The starting design was an 81-residue minibinder with three helices, set against an RNA polymerase sigma-70 factor of the sigma-E family from Actinomycetes.

Target sequence: MYLVKEVTLGTDTVLDPAELYRTHRPGLVRLAVLLPGDRGLAEDVVQDAFLALFRRPPLDDPAGAGGYLRVSVVNGARSAHRRAARRLRHRTGDRDDAPPADTGVLLDEEHREVLAAVRRLPRRQREVLVLRYWAGLSEAEIAETLGVSRGTVKTCASRALAKLEGELR

Starting binder: PLSYEDLPDKLQAFFRKRAERNPENYLEDSLLAIRAYVRLRRFARSGVSSEGLQRKLARFAETFARYFSDEEFDELRAALQ

Modelled complex:
């Protein structure tokens, strides 16, 4: 008999770790995959976000769990990306920012084109694109998540889509 | 008329449901969604109707027919209403 999970009497607002995981994980993995561009890193980042949520004191509003998890995933993806880029510079010198050859996923040509175009976006434009149009965050929520102004969010979104329009059919 | 600002919510629900059926395709579904957003952004910026946007989406999916079933098209069209 689990202790916290047995508070199922009369409410769906109770934090059930298994239910939170099932509810949020698929969307978080989708978010994380586009940020670092590596499925394995994305799954690790998402797992760490859930561990962080479950280690902290309970949220004042259980409905805020999704927002907390999204922030944790973005921050984790940024950290993972910085560490990966730093290791490449140390091992291969400072001349190459390209990701390792093994960061690619087996994709058909159409998907590879979109992924390549997204990867060519400046990091902030890529993050804003994914958060706004895939995760559905408001400009204010994106600004908070990324630590930038709302004006920067608007500009980044517009520039990201314009760049993709020019590169994709 | 359907505006570009409405697309994220309508398409997000569709692609989320699709990904829940087959989570191992998360990356592919994300990339397809991005292409759909870009295609429909071009079209919506010209001020077309909701029906015009649905026709453009149908043409998009016909171009990439291997990614959509007829049932998924019906769901997508309903999501854009």
């Amino acid at each position: 008999m689990y202790l916290v999970k047995e508070v199922t009497l009369g409410t769906d607002t109770v934090l059930d770790p298994a239910e939170l995981y099932r509810t949020h994980r698929p969307g978080l993995v989708r978010l994380a995959v586009l940020l670092p561009g590596d499925r394995g890193l994305a799954e690790d980042v998402v797992q760490d976000a859930f561990l962080a949520l479950f280690r902290r004191p309970p949220l004042d509003d259980p409905a805020g769990a999704g927002g907390y998890l999204r922030v944790s995933v973005v921050n984790g993806a940024r950290s993972a990306h910085r560490r990966a880029a730093r290791r490449l510079r140390h091992r291969t010198g400072d001349r190459d920012d390209a990701p390792p050859a093994d960061t690619g996923v087996l994709l058909d040509e159409e998907h590879r084109e979109v992924l390549a175009a997204v990867r060519r976006l400046p990091r902030r434009q890529r993050e804003v694109l994914v958060l706004r149009y895939w995760a559905g965050l408001s400009e204010a929520e994106i600004a908070e998540t990324l630590g930038v102004s709302r004006g920067t969010v608007k500009t980044c979104a517009s520039r990201a889509l314009a760049k993709l329009e020019g590169e994709l059919r | 008329p359907l505006s570009y600002e409405d697309l994220p919510d309508k398409l997000q629900a569709f692609f989320r449901k699709r990904a829940e059926r087959n989570p191992e395709n998360y990356l592919e579904d994300s990339l397809l969604a991005i292409r759909a957003y870009v295609r429909l952004r071009r079209f919506a910026r010209s001020g077309v109707s909701s029906e015009g946007l649905q026709r453009k989406l149908a043409r998009f999916a016909e171009t990439f027919a291997r990614y959509f079933s007829d049932e998924e098209f019906d769901e997508l069209r309903a999501a854009l209403q």

All structures and effects on binding were computational predictions, not measurements.

Binder helix 2 formed most of the interface. Its L27, L31, I34 and V38 lay along a nonpolar surface that included target V33, L107, V114 and L164, while its arginines paired with target E113 and E165. Helix 1 rested against target Y133 and R30, and helix 3 reached target D108 and H111.

## Candidate 1: T63→R

Binder T63, in helix 3, had no consistent contact with the target. With arginine in its place, predicted affinity increased. The longer, positive side chain formed a salt bridge with target E110, which probably explained the gain. The swap was carried forward.

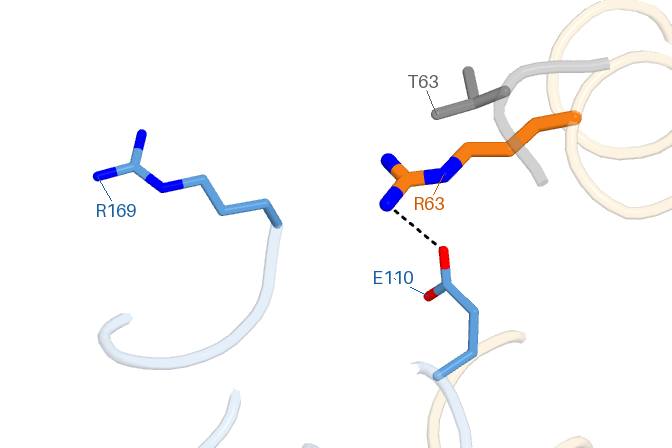
T63→R near target E110 and R169, with the old side chain gray, the new one orange and target residues blue. In every panel, a dashed line is a polar contact in that particular model; the text goes by what most predictions agree on, which may be fewer bonds.

## Candidate 2: E28→Q

In binder helix 2, E28 lay against target L107 and H111 and formed a salt bridge with target R30. Swapping it for glutamine left predicted binding essentially unchanged. Q28 lost the salt bridge but preserved the other contacts, suggesting that the charge mattered little. The swap was not kept.

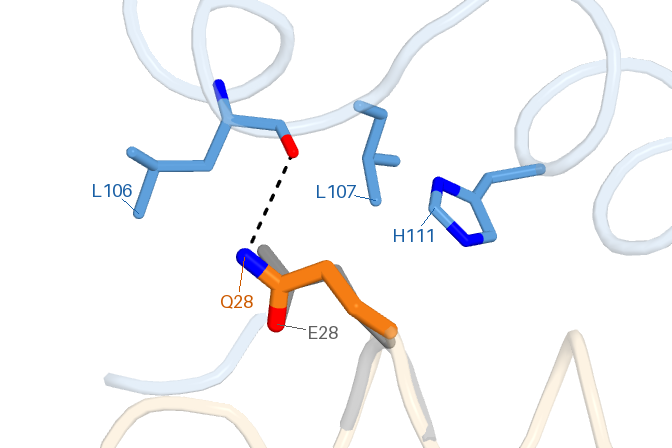
E28→Q near target L106, L107 and H111, with the old binder laid onto the new pose.

## Candidate 3: I34→V

Valine shortened binder I34, a helix 2 residue touching target V114, L129 and Y133. The modelled interaction got weaker. V34 met target V114, V118 and W134 but no longer reached L129 or Y133. It probably filled this hydrophobic space less completely, and isoleucine stayed.

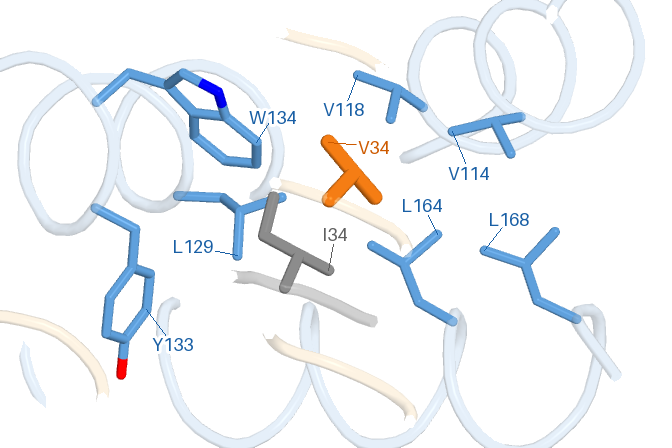
I34→V among target V114, V118, L129, Y133 and W134.

## Candidate 4: L31→T

One turn earlier, binder L31 nestled among target H111, V114, L115 and W134. When it became threonine, predicted affinity fell sharply. T31 hydrogen-bonded to target W134 but lost target L115. The new bond apparently could not compensate for reduced nonpolar burial, and the swap was dropped.

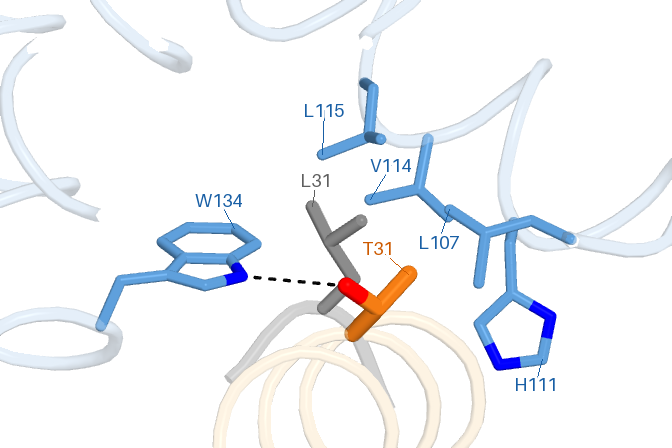
L31→T beside target H111, V114, L115 and W134.

## Candidate 5: R16→P

Proline replaced binder R16, which hydrogen-bonded from helix 1 to the backbone of target G136. Predicted binding was greatly reduced, and the binder could not be placed reliably. Proline lacks the amide hydrogen needed within a helix, so it may have disrupted helix 1. Candidate 1 remained the best design so far.

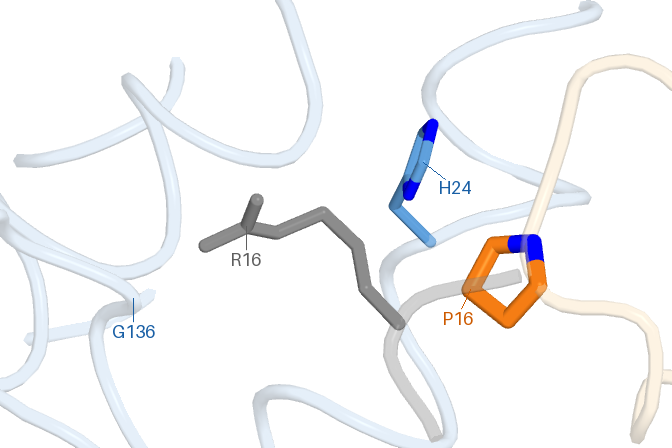
R16→P near target H24 and G136, with the variant laid onto the earlier design's pose.

## Candidate 6: Y26→A and S30→G

These swaps trimmed the start of binder helix 2. Y26 had touched target R70 and W134 and hydrogen-bonded to the latter's backbone; binder S30 had touched target W134 and bonded to the backbone of target Y133. Together, the swaps were predicted to strengthen binding.

Binder A26 now met target R30, and G30 only grazed target L34 and W134. Binder A19 and D29 also gained contact with that tryptophan, so removing bulk may have let the helices settle around it. This comparison could not separate the swaps, and both were carried forward.

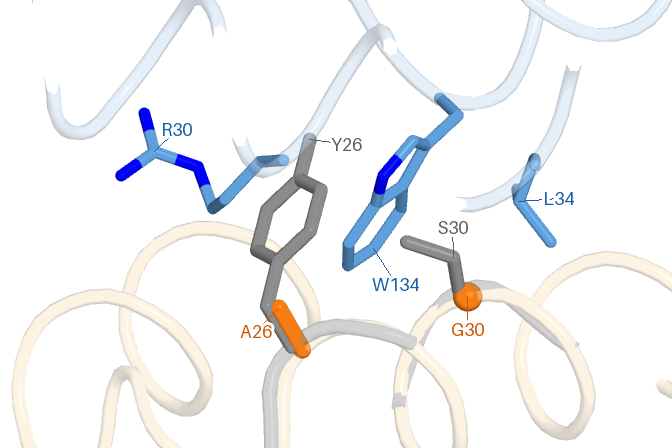
Y26→A and S30→G near target R30, L34 and W134, with the old binder laid onto the new pose.

## Candidate 7: Y37→Q

Binder Y37, midway along helix 2, leaned on target Y133 and hydrogen-bonded to its backbone. With glutamine there, predicted affinity rose. Q37 still touched target Y133, without that bond, while binder Q12 gained packing and a hydrogen bond to the backbone at target W134. The slimmer side chain perhaps allowed helix 1 to fit better. This became the best design so far.

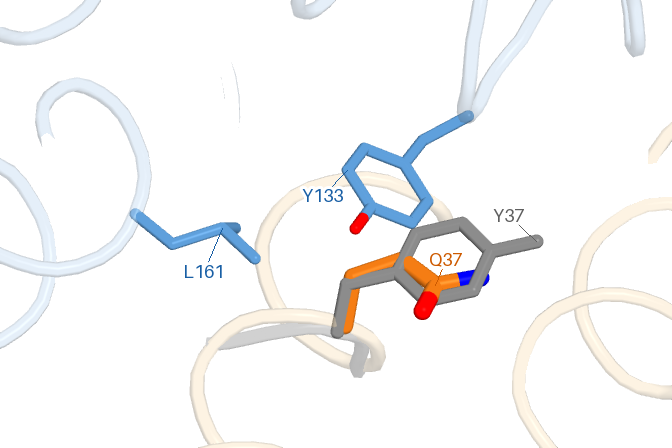
Y37→Q beside target Y133 and L161.

## Candidate 8: L27→I

Early in helix 2, binder L27 contacted target V33, G37 and L107. Its swap to isoleucine was predicted to weaken binding. I27 kept target V33 but traded the other partners for target R39. Branching closer to the backbone probably suited this site less well, and leucine was retained.

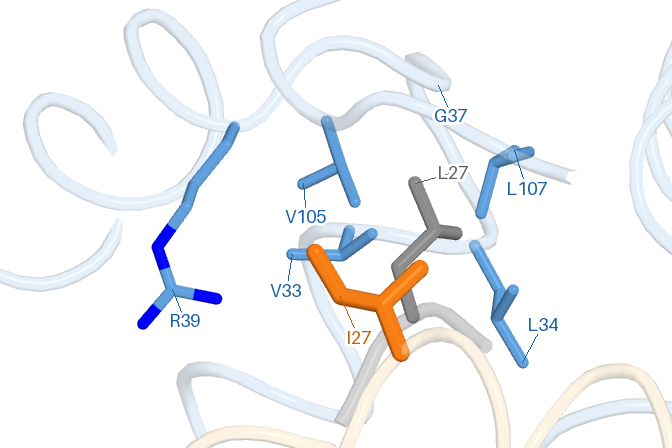
L27→I among target V33, G37, R39 and L107.

## Candidate 9: R16→L

Leucine replaced binder R16 in helix 1, which by now lay against target R30. Predicted affinity held steady. L16 made the same contact, suggesting that the earlier proline result reflected backbone disruption more than lost charge. The swap was not adopted.

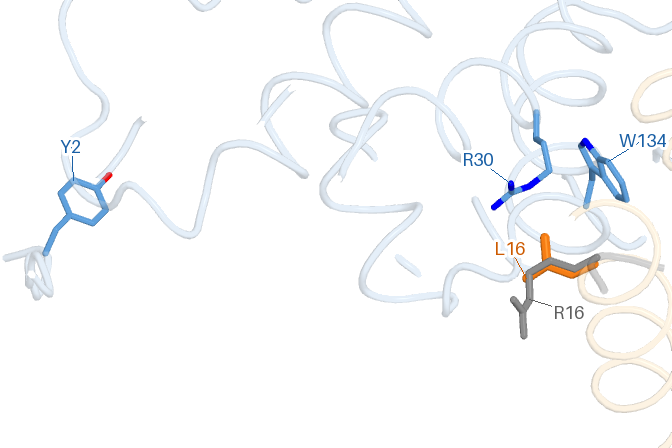
R16→L near target Y2, R30 and W134.

## Candidate 10: Q12→R

From helix 1, binder Q12 touched target Y133, W134 and G136 and hydrogen-bonded to the W134 backbone. With arginine substituted, the modelled interaction was about as strong as before. R12 kept those neighbours without the hydrogen bond, which therefore seemed dispensable. Glutamine stayed.

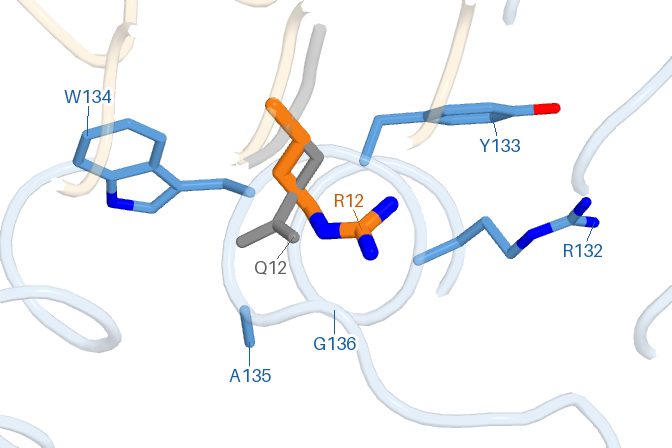
Q12→R beside target Y133, W134 and G136.

## Candidate 11: G30→S

This swap restored serine in binder helix 2, where G30 lightly brushed target L34 and W134. Predicted binding was effectively unchanged, although S30 made fuller contact with both. The gain in candidate 6 thus probably owed more to Y26→A, though Y37→Q had since altered the background. Glycine was kept.

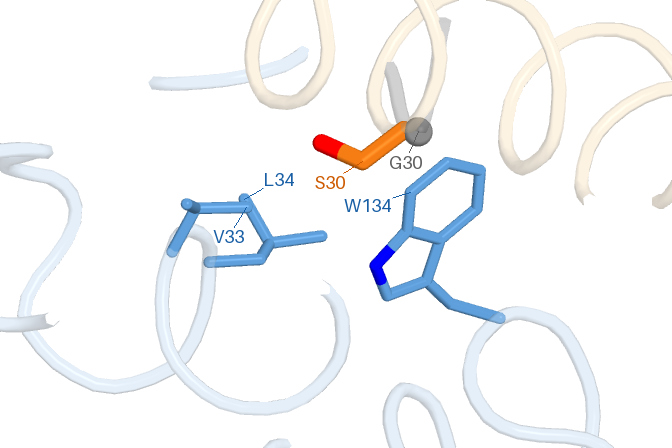
G30→S near target V33, L34 and W134.

## Candidate 12: L27→T

Threonine took the place of binder L27, the helix 2 partner of target V33, G37 and L107. Predicted affinity decreased. T27 lost those contacts, instead touching target R30 and bonding through its own backbone to target W134. As with isoleucine, leucine's shape and reach seemed to be missed, and the swap was discarded.

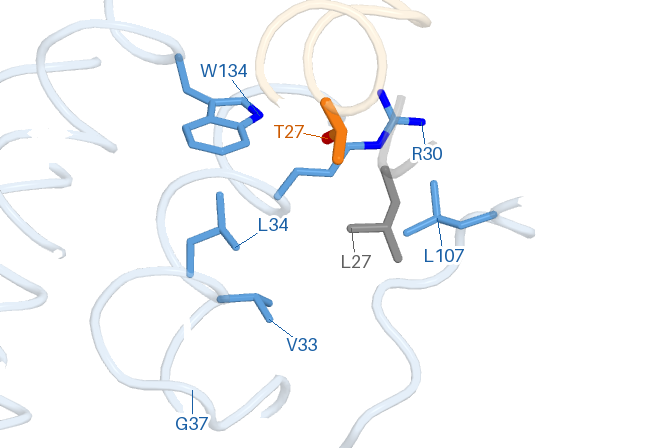
L27→T among target R30, V33, G37, L107 and W134.

## Candidate 13: L31→D

Binder L31 in helix 2, now surrounded by target L34, L107, H111, V114 and L115, became aspartate. The modelled interaction weakened. D31 retained only target H111 and V114. Like threonine, a short polar residue seemed a poor match for the target's leucines, and burying a charge may have added a cost. L31 stayed.

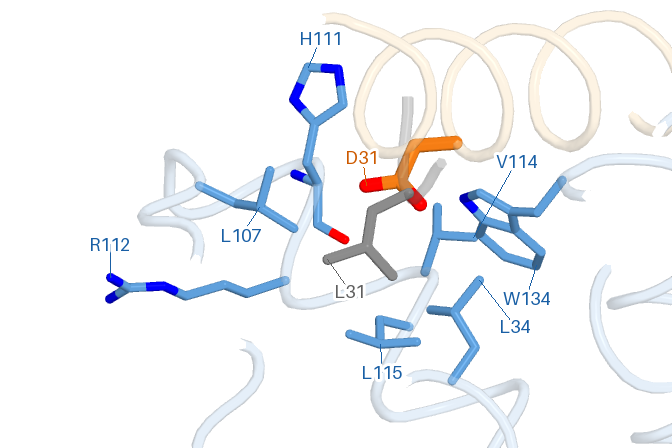
L31→D among target L34, L107, H111, V114 and L115.

## Candidate 14: Q12→R and L27→I

Two earlier swaps were combined, at binder Q12 (against target Y133, W134 and G136) and binder L27 (against target V33, G37 and L107). Predicted binding was reduced. R12 bonded to the backbone of target G136 but approached the like-charged target R132, while I27 touched only target V33. The single swaps pointed to L27→I as the likelier cause. Neither was kept.

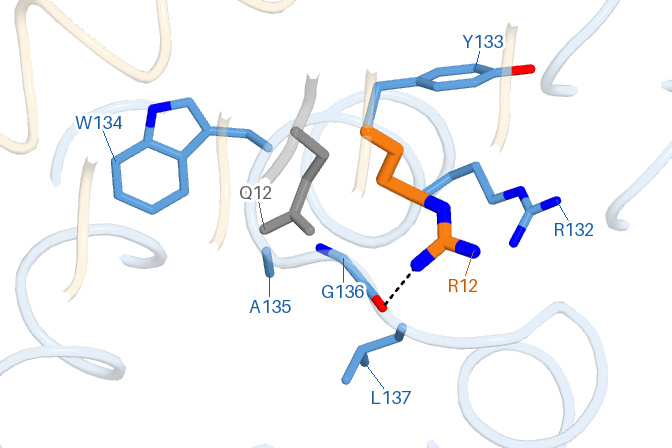
Q12→R near target R132, Y133, W134 and G136.

## Candidate 15: P23→N and R41→L

Binder P23, in the loop before helix 2, hydrogen-bonded through its backbone to target R39. Binder R41, within that helix, touched target L161 and A162 and formed a salt bridge with target E165. With asparagine and leucine in their respective places, predicted affinity fell steeply.

The binder shifted, leaving N23 without a stable partner and L41 touching only target L161. A looser loop, the lost salt bridge or both could have been responsible, and the pair was dropped.

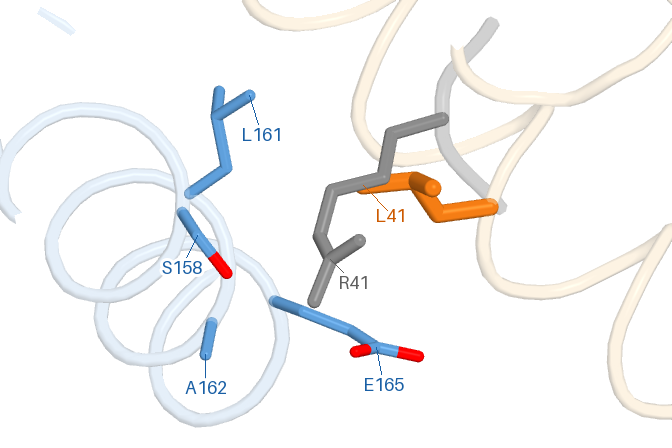
R41→L beside target S158, L161, A162 and E165.

## Candidate 16: D29→N

Asparagine removed the charge from binder D29, a helix 2 residue resting against target W134. Predicted affinity decreased. N29 had no lasting target contact, and binder Q12 lost its hold on target W134 and G136. The contacts did not reveal why so modest a swap caused this rearrangement. Aspartate was retained.

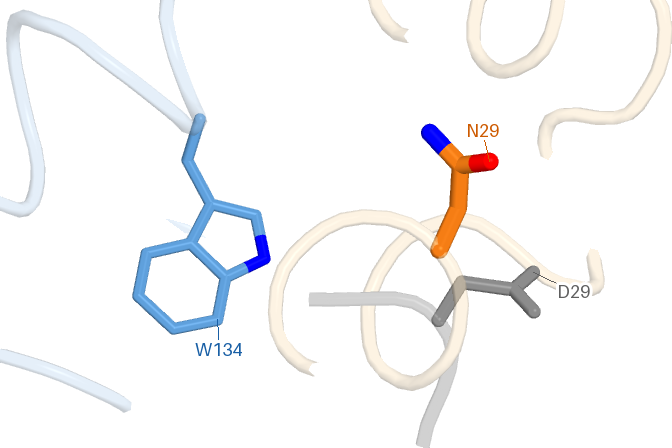
D29→N beside target W134.

## The final design and its lessons

Candidate 7 was the best overall, carrying Y26→A, S30→G, Y37→Q and T63→R. Its interface was modelled with confidence, and predicted binding was greatly improved over the start.

Final binder: PLSYEDLPDKLQAFFRKRAERNPENALEDGLLAIRAQVRLRRFARSGVSSEGLQRKLARFAERFARYFSDEEFDELRAALQ

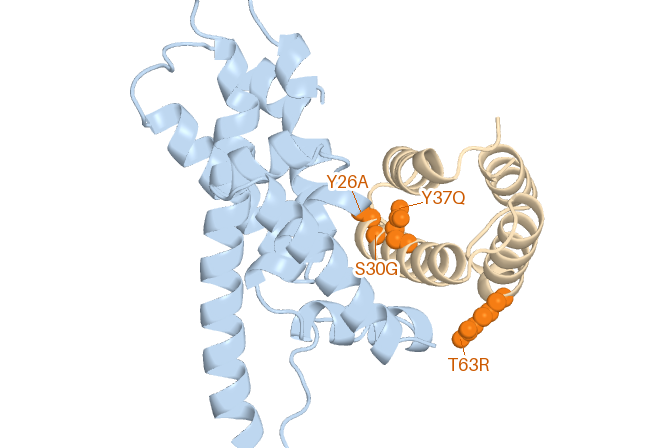
The final complex, with the target pale blue, the binder pale orange and side chains that differ from the start as orange spheres.

The predictions favored a binder with a hydrophobic ridge on helix 2: leucines at 27 and 31 and isoleucine at 34, covering target V33, L107, V114, L115 and L129. Around it, binder arginines 35, 41, 42, 45, 63 and 66 met target D108, E110, E113 and E165, although only R63 was tested alone. Smaller residues than tyrosine appeared preferable at binder position 37 and probably 26, and aspartate was favored over asparagine at 29.

Binder positions 12, 16, 28 and 30 tolerated some substitution. The changes to avoid, by these predictions, were shortening or reshaping the hydrophobic ridge, making it polar, placing proline at 16, and replacing binder P23 and R41 together.